The site on this putative Fis-like DNA-binding protein from Gammaproteobacteria asks a binder to cover nonpolar surface while accommodating charges of both signs. Methionine and leucine side chains lie among arginines and a glutamate, and the chain ends in a short loop where two aspartates flank a leucine. Burying such groups removes them from water, which favors the hydrocarbon but is costly for any charge left without a partner.

Target sequence: MTLDASHHQGILDHYVAHEAGREPLRDCVREAVEHYFAQMSDHDISGLYQMVISETEQPLLETVMLQTRGNQSKAAQILGISRSTLRKKLAQYDLD

The binder is a nanobody of 112 residues, starting from this sequence: EVQLVESGGGLVQAGGSLRLSCVASGITSSKIILAWYRQPPGNERDWVATIIRGLSRYADSVKGRFTVSRDNAKNTLYLQMNSLEPEDTATYYCWDAWHEIWGQGTLVTVSS

Predicted structure:
């Protein structure tokens, strides 16, 4: 479907247009990691876990804090974590 | 001790523009999550905009007319208000989400 976006037909174009820029999170992560490996040569790879976690967690925190207008208690509730845990994570990403 | 001081309020005619400033004074920190609220005369305080780094959101009533921004070097939050309407008349407050503190406010009066 991705290569056929110029062929405007039926349910596939609807799916691509409706899902444009919105894939399931697990697929986005898989694609990013696969792309990362495809660009690596003989160089050593290290730190991938922390890189992926922080690249995912930081925008999650930013977006929820933005949605709650900076309300920490409501953001923690939405995230399903304690307010003290949220504050620790915010400080970790320099969002304190 | 962290304090927020708003400035830039005043009298402006409808259709005009005004830029508010909020200076965070305090030796120890930059403020990353900041917001503007406003309180129209005789009414409750309403949310206007929130900024986190370079990301921002706005109340529907001000989208396209107001822009929030900040200068981290000066610890200053700005609110650029364009195409002002009489309904924008209010005391404007900045808010620090981490410390949960308000500034003292700056009055904006928009005349018809």

All structures and binding outcomes here are computed predictions, not measurements. Residues are numbered sequentially along each chain, not by an antibody scheme. Each round makes one replacement in the parent sequence, meaning the best design so far, and is judged against it.

In the starting model, the binder's CDR2 loop lies along the target helix bearing Glu62, Met65 and Leu66. CDR1 touches target Met65 and Leu95, and framework Trp47 rests against target Arg69. CDR3 reaches target Gly70, Gln72 and Arg83, and its Trp98 lies against target Arg87, Leu90 and Asp96.

In round 1, with glutamate in place of binder Thr50, the complex is predicted to form far less readily. The CDR2 threonine sits against target Leu66 and Arg69, whereas the variant cannot be placed reliably on the target. Glutamate could in principle pair with the arginine, but a longer, charged side chain beside the leucine probably costs more than that pairing would return.

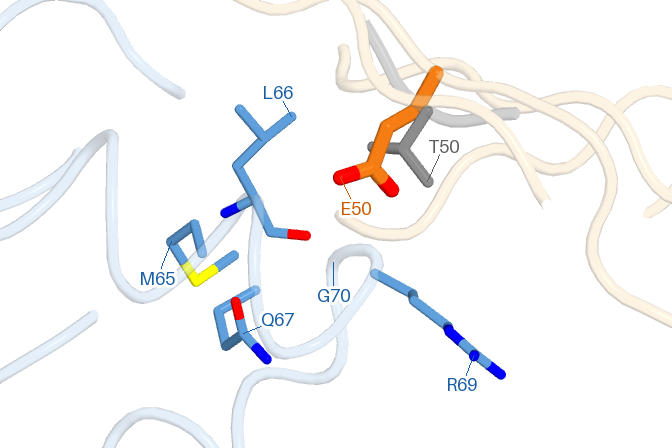
Glutamate (orange) in place of Thr50 (gray), laid onto the parent's pose, with target Met65, Leu66, Gln67, Arg69 and Gly70 in blue. Here and below, any dashes link polar atoms that lie close in one sampled model; a bond that most other predictions lack is treated as absent in the text.

Swapped into the parent sequence in round 2, asparagine in place of Glu100 severely impairs predicted binding. This CDR3 glutamate forms a salt bridge with target Arg83, and the variant has no dependable binding mode. Asparagine is shorter and neutral, so the loss of reach, charge or both may be responsible.

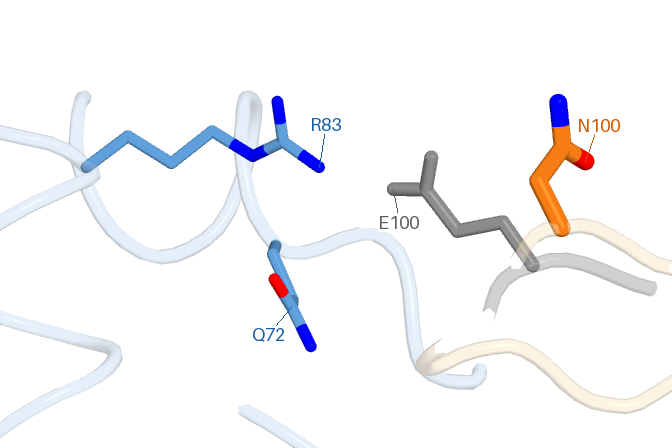
Asparagine in place of Glu100, with target Gln72 and Arg83.

As for isoleucine in place of binder Arg53, in round 3, modelled binding suffers greatly. From CDR2, the arginine makes a salt bridge with target Glu62 and a hydrogen bond to the backbone of target Tyr93. A hydrocarbon side chain can supply neither, which plausibly explains why the variant's position on the target becomes uncertain.

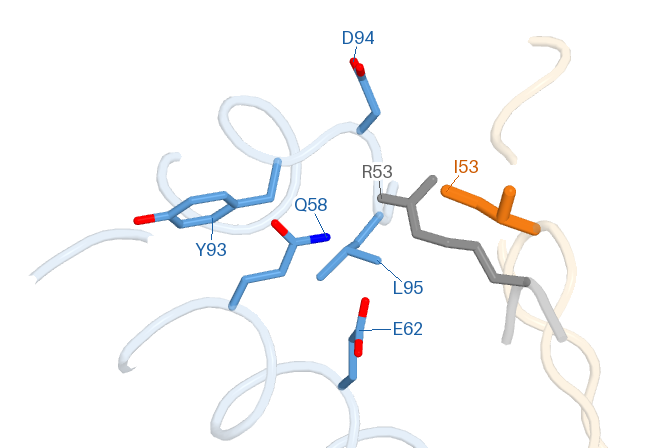
Isoleucine in place of Arg53, with target Gln58, Glu62, Tyr93, Asp94 and Leu95.

Round 4 examines threonine in place of binder Ala97, and the prediction is reduced binding. The CDR3 alanine lies against target Gly70 while its backbone hydrogen-bonds to target Gln72. No trustworthy arrangement emerges for the variant. A glycine allows a close approach to the target's main chain, and a branched side chain may be too bulky there.

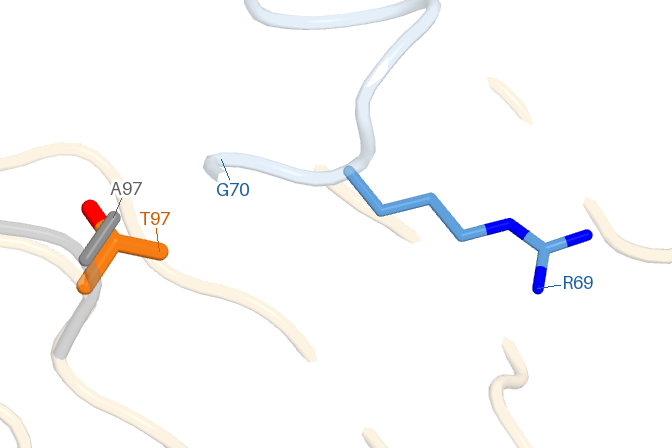
Threonine in place of Ala97, with target Arg69 and Gly70.

In round 5, leucine in place of Glu100 is expected to render the binder far less potent at binding the target. Leucine offers similar bulk but cannot form the salt bridge with target Arg83, and the complex is no longer well defined. Filling the space is apparently no substitute for the carboxylate.

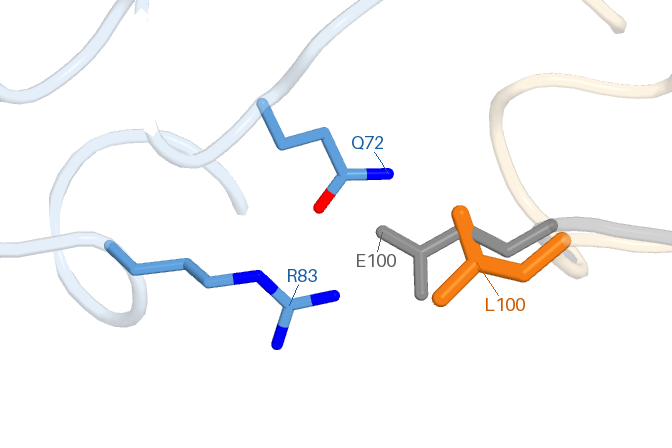
Leucine in place of Glu100, laid onto the parent's pose, with target Gln72 and Arg83.

With serine in place of Arg57 in round 6, the binder is predicted to be about on par with the parent sequence. The CDR2 arginine touches target Leu66 and hydrogen-bonds to target Gln67. Serine keeps only the leucine contact, suggesting that the hydrogen bond adds little on balance. The starting design remains the parent sequence.

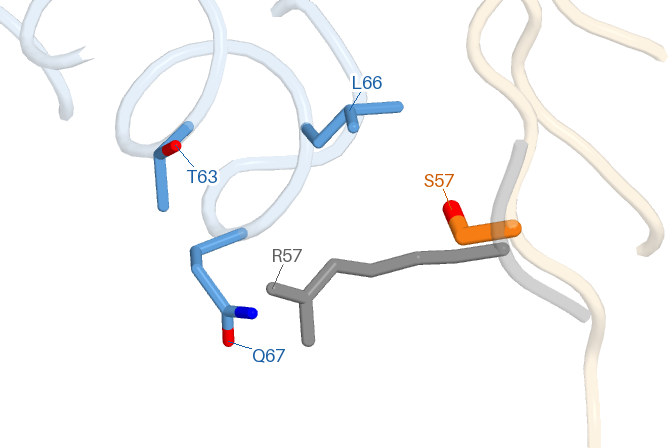
Serine in place of Arg57, with target Thr63, Leu66 and Gln67.

Upon introduction of arginine in place of binder Ser30 in round 7, the modelled complex forms more readily. The CDR1 serine has no consistent contact with the target. Arginine lies against target Asp94, forms salt bridges with Asp94 and Asp96, and shares a main-chain hydrogen bond with Asp96. A long, positive side chain seems to suit this acidic tail, and the replacement is carried forward.

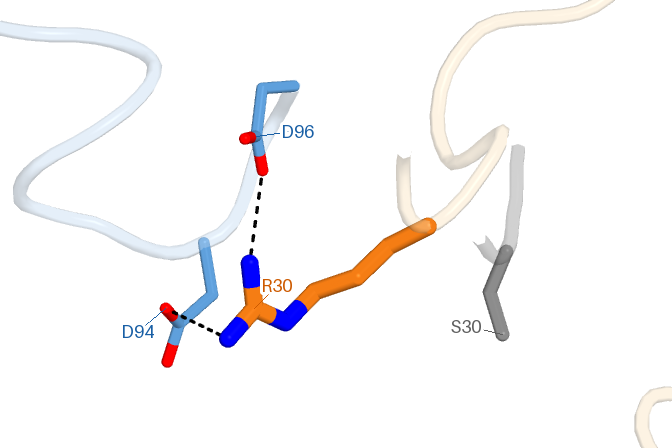
Arginine in place of Ser30, with target Asp94 and Asp96.

Introduced into the new parent sequence in round 8, threonine in place of Glu100 sharply impairs computed binding. The charge that pairs with target Arg83 is removed, and the variant cannot be positioned with confidence. Amide, hydrocarbon and hydroxyl side chains all fare badly here, pointing to the salt bridge as the feature that matters.

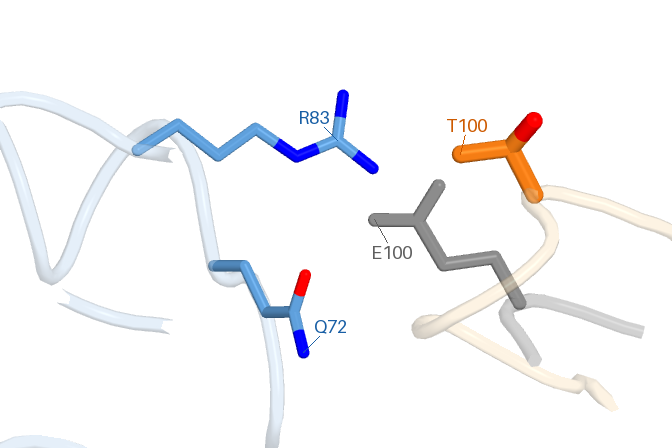
Threonine in place of Glu100, with target Gln72 and Arg83.

In the case of aspartate in place of binder Ser29, in round 9, predicted binding suffers heavily. The CDR1 serine only grazes target Asp96, so there is little contact to lose, yet the variant has no reliable placement. Repulsion between the new carboxylate and the target's acidic tail is a reasonable inference.

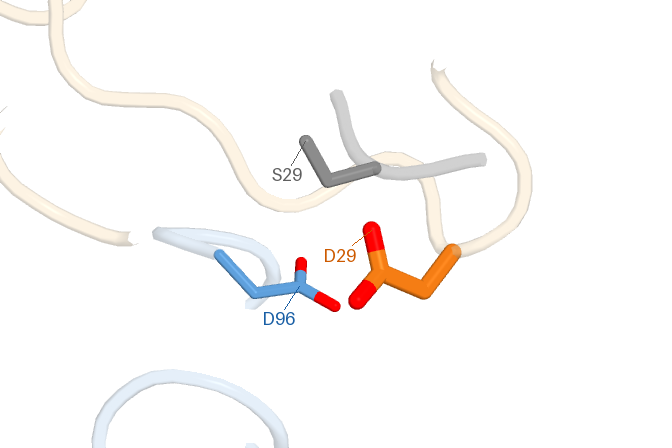
Aspartate in place of Ser29, laid onto the parent's pose, with target Asp96.

Round 10 looks at leucine in place of binder Ile33, and the computed result is weaker binding. The CDR1 isoleucine rests on target Met65, while leucine meets target Leu95 instead, and binder Leu55 picks up a contact with target Leu66. Since the two isomers differ in branching, shape and the methionine contact appear to matter more than hydrophobicity alone.

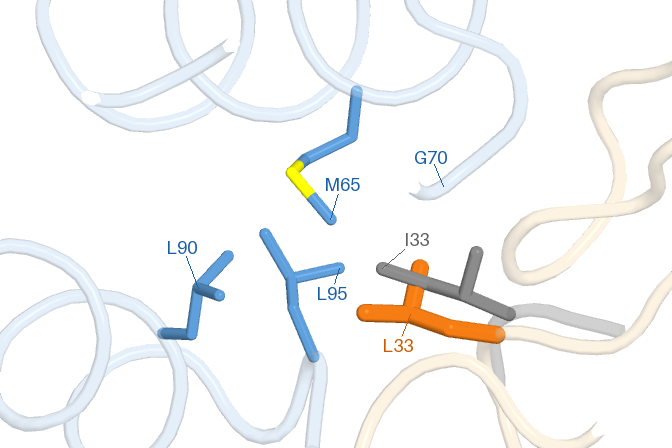
Leucine in place of Ile33, with target Met65, Gly70, Leu90 and Leu95.

Threonine in place of Ile33, in round 11, may render the binder less potent, according to the prediction. Threonine keeps isoleucine's branching but is smaller and polar, and it gives up target Met65 for a glancing touch on Leu95. Binder Leu55 gains contacts with target Glu62 and Leu66, but binder Thr50 leaves Leu66, Ile52 leaves Glu62, and Arg53 loses its salt bridge. Both replacements at position 33 forfeit the methionine contact, a plausible common cause.

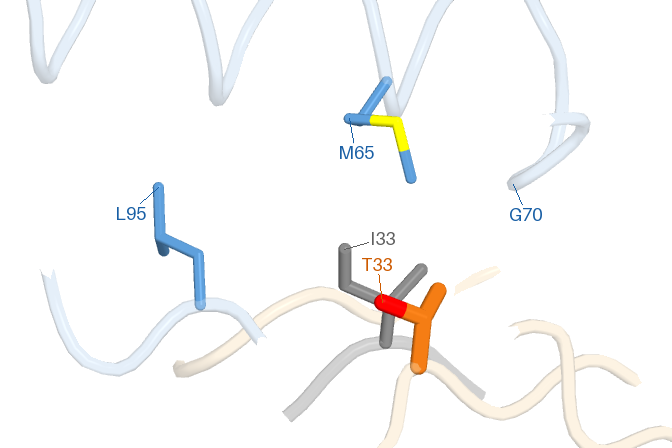
Threonine in place of Ile33, with target Met65, Gly70 and Leu95.

Histidine in place of Trp95, in round 12, gives what is predicted to be a much poorer binder than the parent sequence. The CDR3 tryptophan lies over target Gly70, and with histidine the binding geometry is unresolved. The smaller, more polar ring probably cannot cover this target loop as the broad indole does.

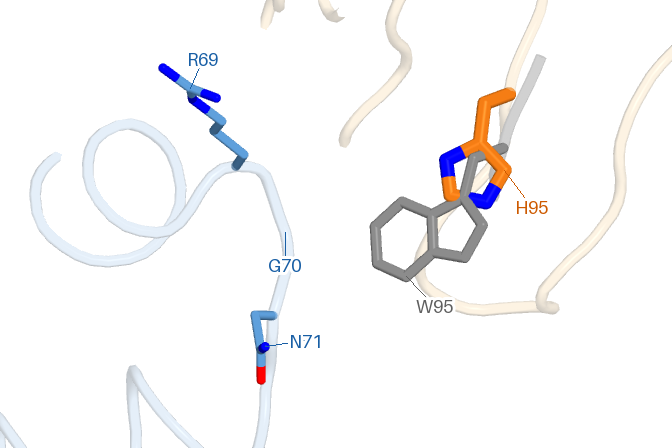
Histidine in place of Trp95, with target Arg69, Gly70 and Asn71.

In round 13, with valine in place of binder Ile52, the complex is expected to form more readily. Both CDR2 side chains sit against target Glu62, Met65 and Leu66, so the contacts do not explain the gain. Valine, shorter by one carbon, may simply fit the helix more easily. It joins Arg30 in the parent sequence.

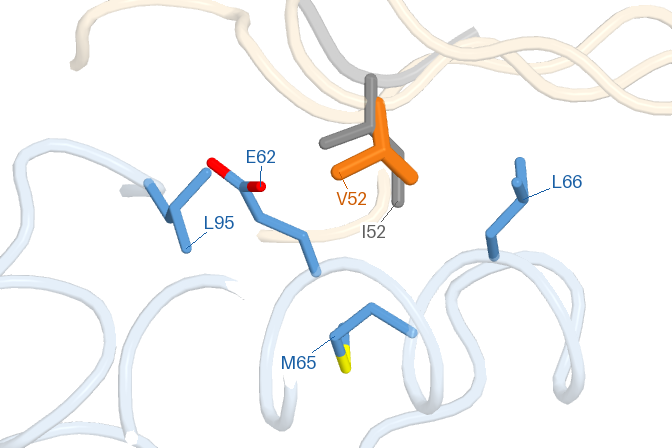
Valine in place of Ile52, with target Glu62, Met65, Leu66 and Leu95.

Swapped into that sequence in round 14, arginine in place of Lys31 does not appreciably alter predicted binding. The CDR1 lysine shares a main-chain hydrogen bond with target Asp96, whereas arginine only brushes that residue. The positive charge is preserved, and the hydrogen bond seems dispensable. Lysine is retained.

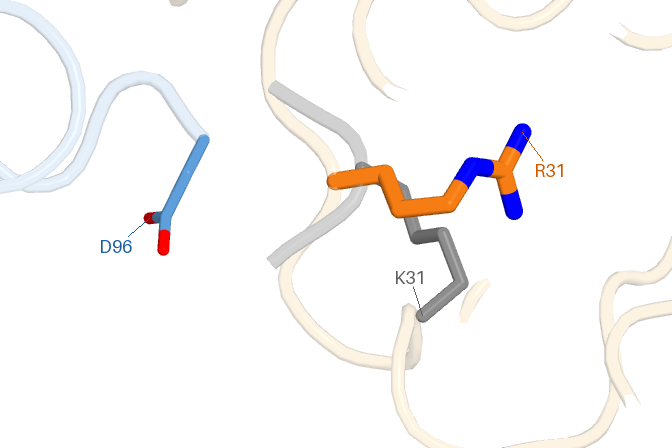
Arginine in place of Lys31, with target Asp96.

As for serine in place of binder Arg30, which restores the starting residue in round 15, modelled binding is essentially unaffected. The salt bridges to target Asp94 and Asp96 disappear, along with the position's other steady contacts. The contacts do not reconcile this with round 7, although the arginine may matter less once Val52 is present. Arg30 stays in the parent sequence.

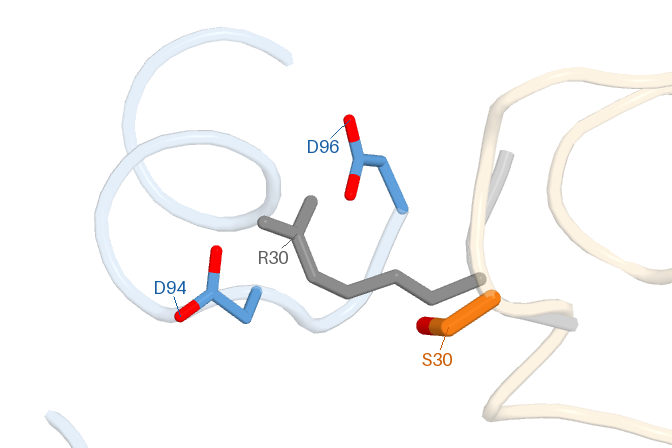
Serine in place of Arg30, with target Asp94 and Asp96.

Round 16 examines threonine in place of binder Ser56, and the prediction is enhanced binding. Either residue makes only marginal contact with target Leu66, leaving no direct explanation at the interface. The branched threonine may steady this stretch of CDR2, and it is carried forward.

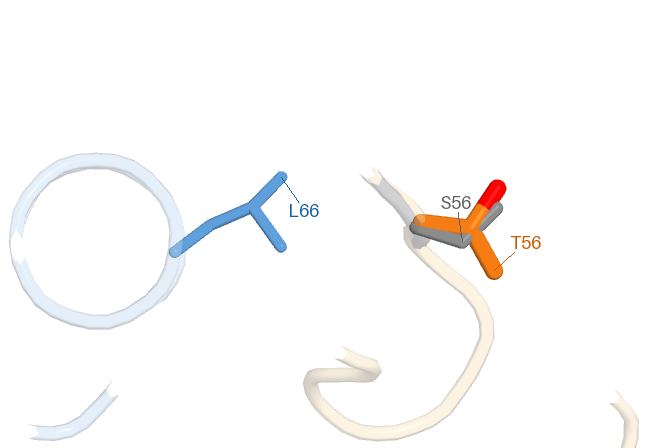
Threonine in place of Ser56, with target Leu66.

In round 17, glycine in place of Ser29 is expected to leave the binder about equally potent. Glycine skims target Asp96 much as serine does, so the hydroxyl appears to contribute little in this setting. The parent sequence keeps its serine.

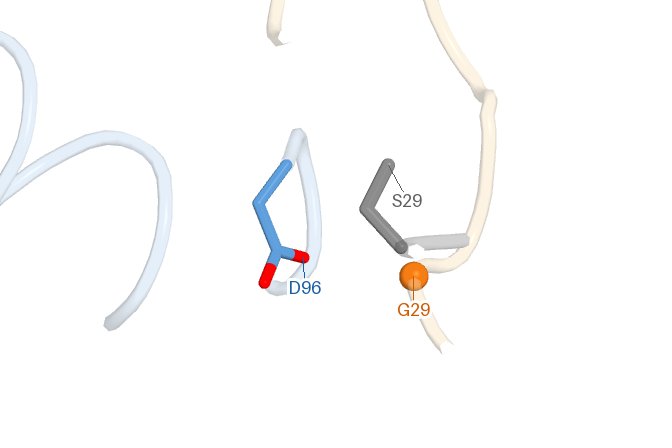
Glycine in place of Ser29, with target Asp96.

Proline in place of Ile32, in round 18, gives what is predicted to be a better binder than the parent sequence. The isoleucine touches target Leu95, while proline lies against both Leu95 and Asp96. Binder Arg30 and Lys31 lose their main-chain hydrogen bonds to Asp96. The ring restricts the backbone and may hold CDR1 in a shape whose fit outweighs those losses. Proline enters the parent sequence.

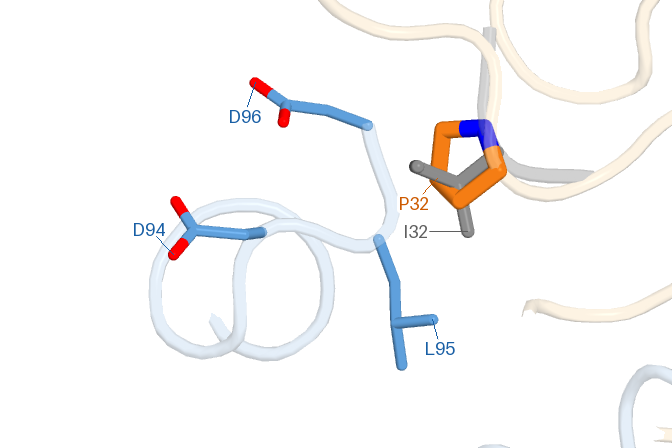
Proline in place of Ile32, with target Asp94, Leu95 and Asp96.

In round 19, with glycine in place of binder Ser29 now alongside Pro32, the complex is predicted to form less readily. Neither residue at position 29 holds a steady target contact. However, binder Pro32 loses its contacts with target Leu95 and Asp96, while binder Arg30 settles against Asp96 and Lys31 gains a main-chain hydrogen bond with target Asp94. Glycine's flexibility, tolerated in round 17, may disturb the loop shape that proline favors. Serine is kept.

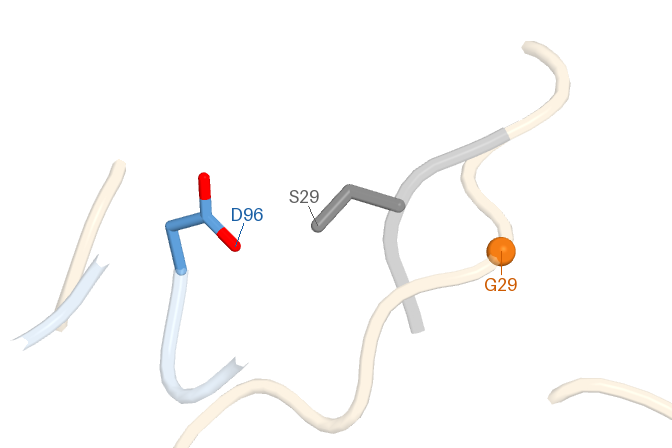
Glycine in place of Ser29, shown with target Asp96.

The best design overall is the one from round 18: EVQLVESGGGLVQAGGSLRLSCVASGITSRKPILAWYRQPPGNERDWVATIVRGLTRYADSVKGRFTVSRDNAKNTLYLQMNSLEPEDTATYYCWDAWHEIWGQGTLVTVSS

It carries arginine in place of Ser30, proline in place of Ile32, valine in place of Ile52 and threonine in place of Ser56. Its predicted binding is far better than that of the starting design, and its interface is modelled with confidence.

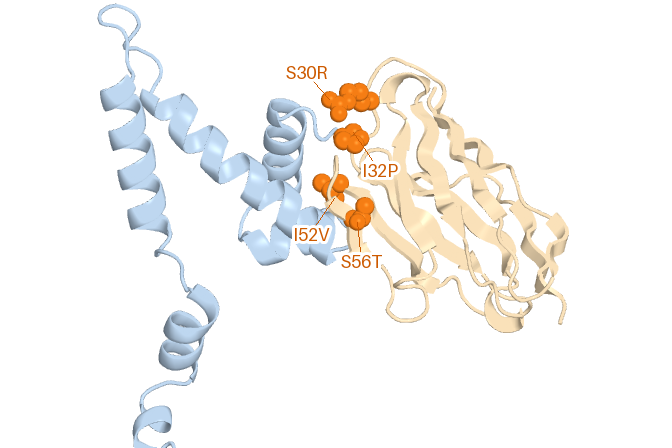
The whole final complex, with the target in pale blue, the binder in pale orange and the side chains that differ from the start as orange spheres.

The predictions favor a binder that pairs the target's charges on either side of a closely fitted nonpolar patch. Binder Glu100 supplies a carboxylate for target Arg83, and binder Arg53 supplies a long cation for target Glu62 and a hydrogen bond to the Tyr93 backbone. The patch around target Met65 and Leu66 favors compact, beta-branched binder residues: Ile33, Thr50 and Val52. Target Gly70 is best met by the broad ring of binder Trp95 and the small methyl of Ala97. Binder Trp47, against target Arg69, and Trp98, against target Arg87, Leu90 and Asp96, also belong to the interface, although no replacement tests them.

At the target's tail, the predictions favor proline at binder position 32, with serine retained at 29. Binder Arg30 helps when introduced but later appears dispensable and is not among the final design's main contacts. Threonine is preferred to serine at binder position 56 despite scant contact, and position 57 accepts serine about as well as arginine. The binder changes to avoid, on these predictions, are neutral replacements at 100 or 53, negative charge at 29 or 50, added bulk at 97, a smaller ring at 95, side chains at 33 that give up target Met65, and glycine at 29 once Pro32 is present.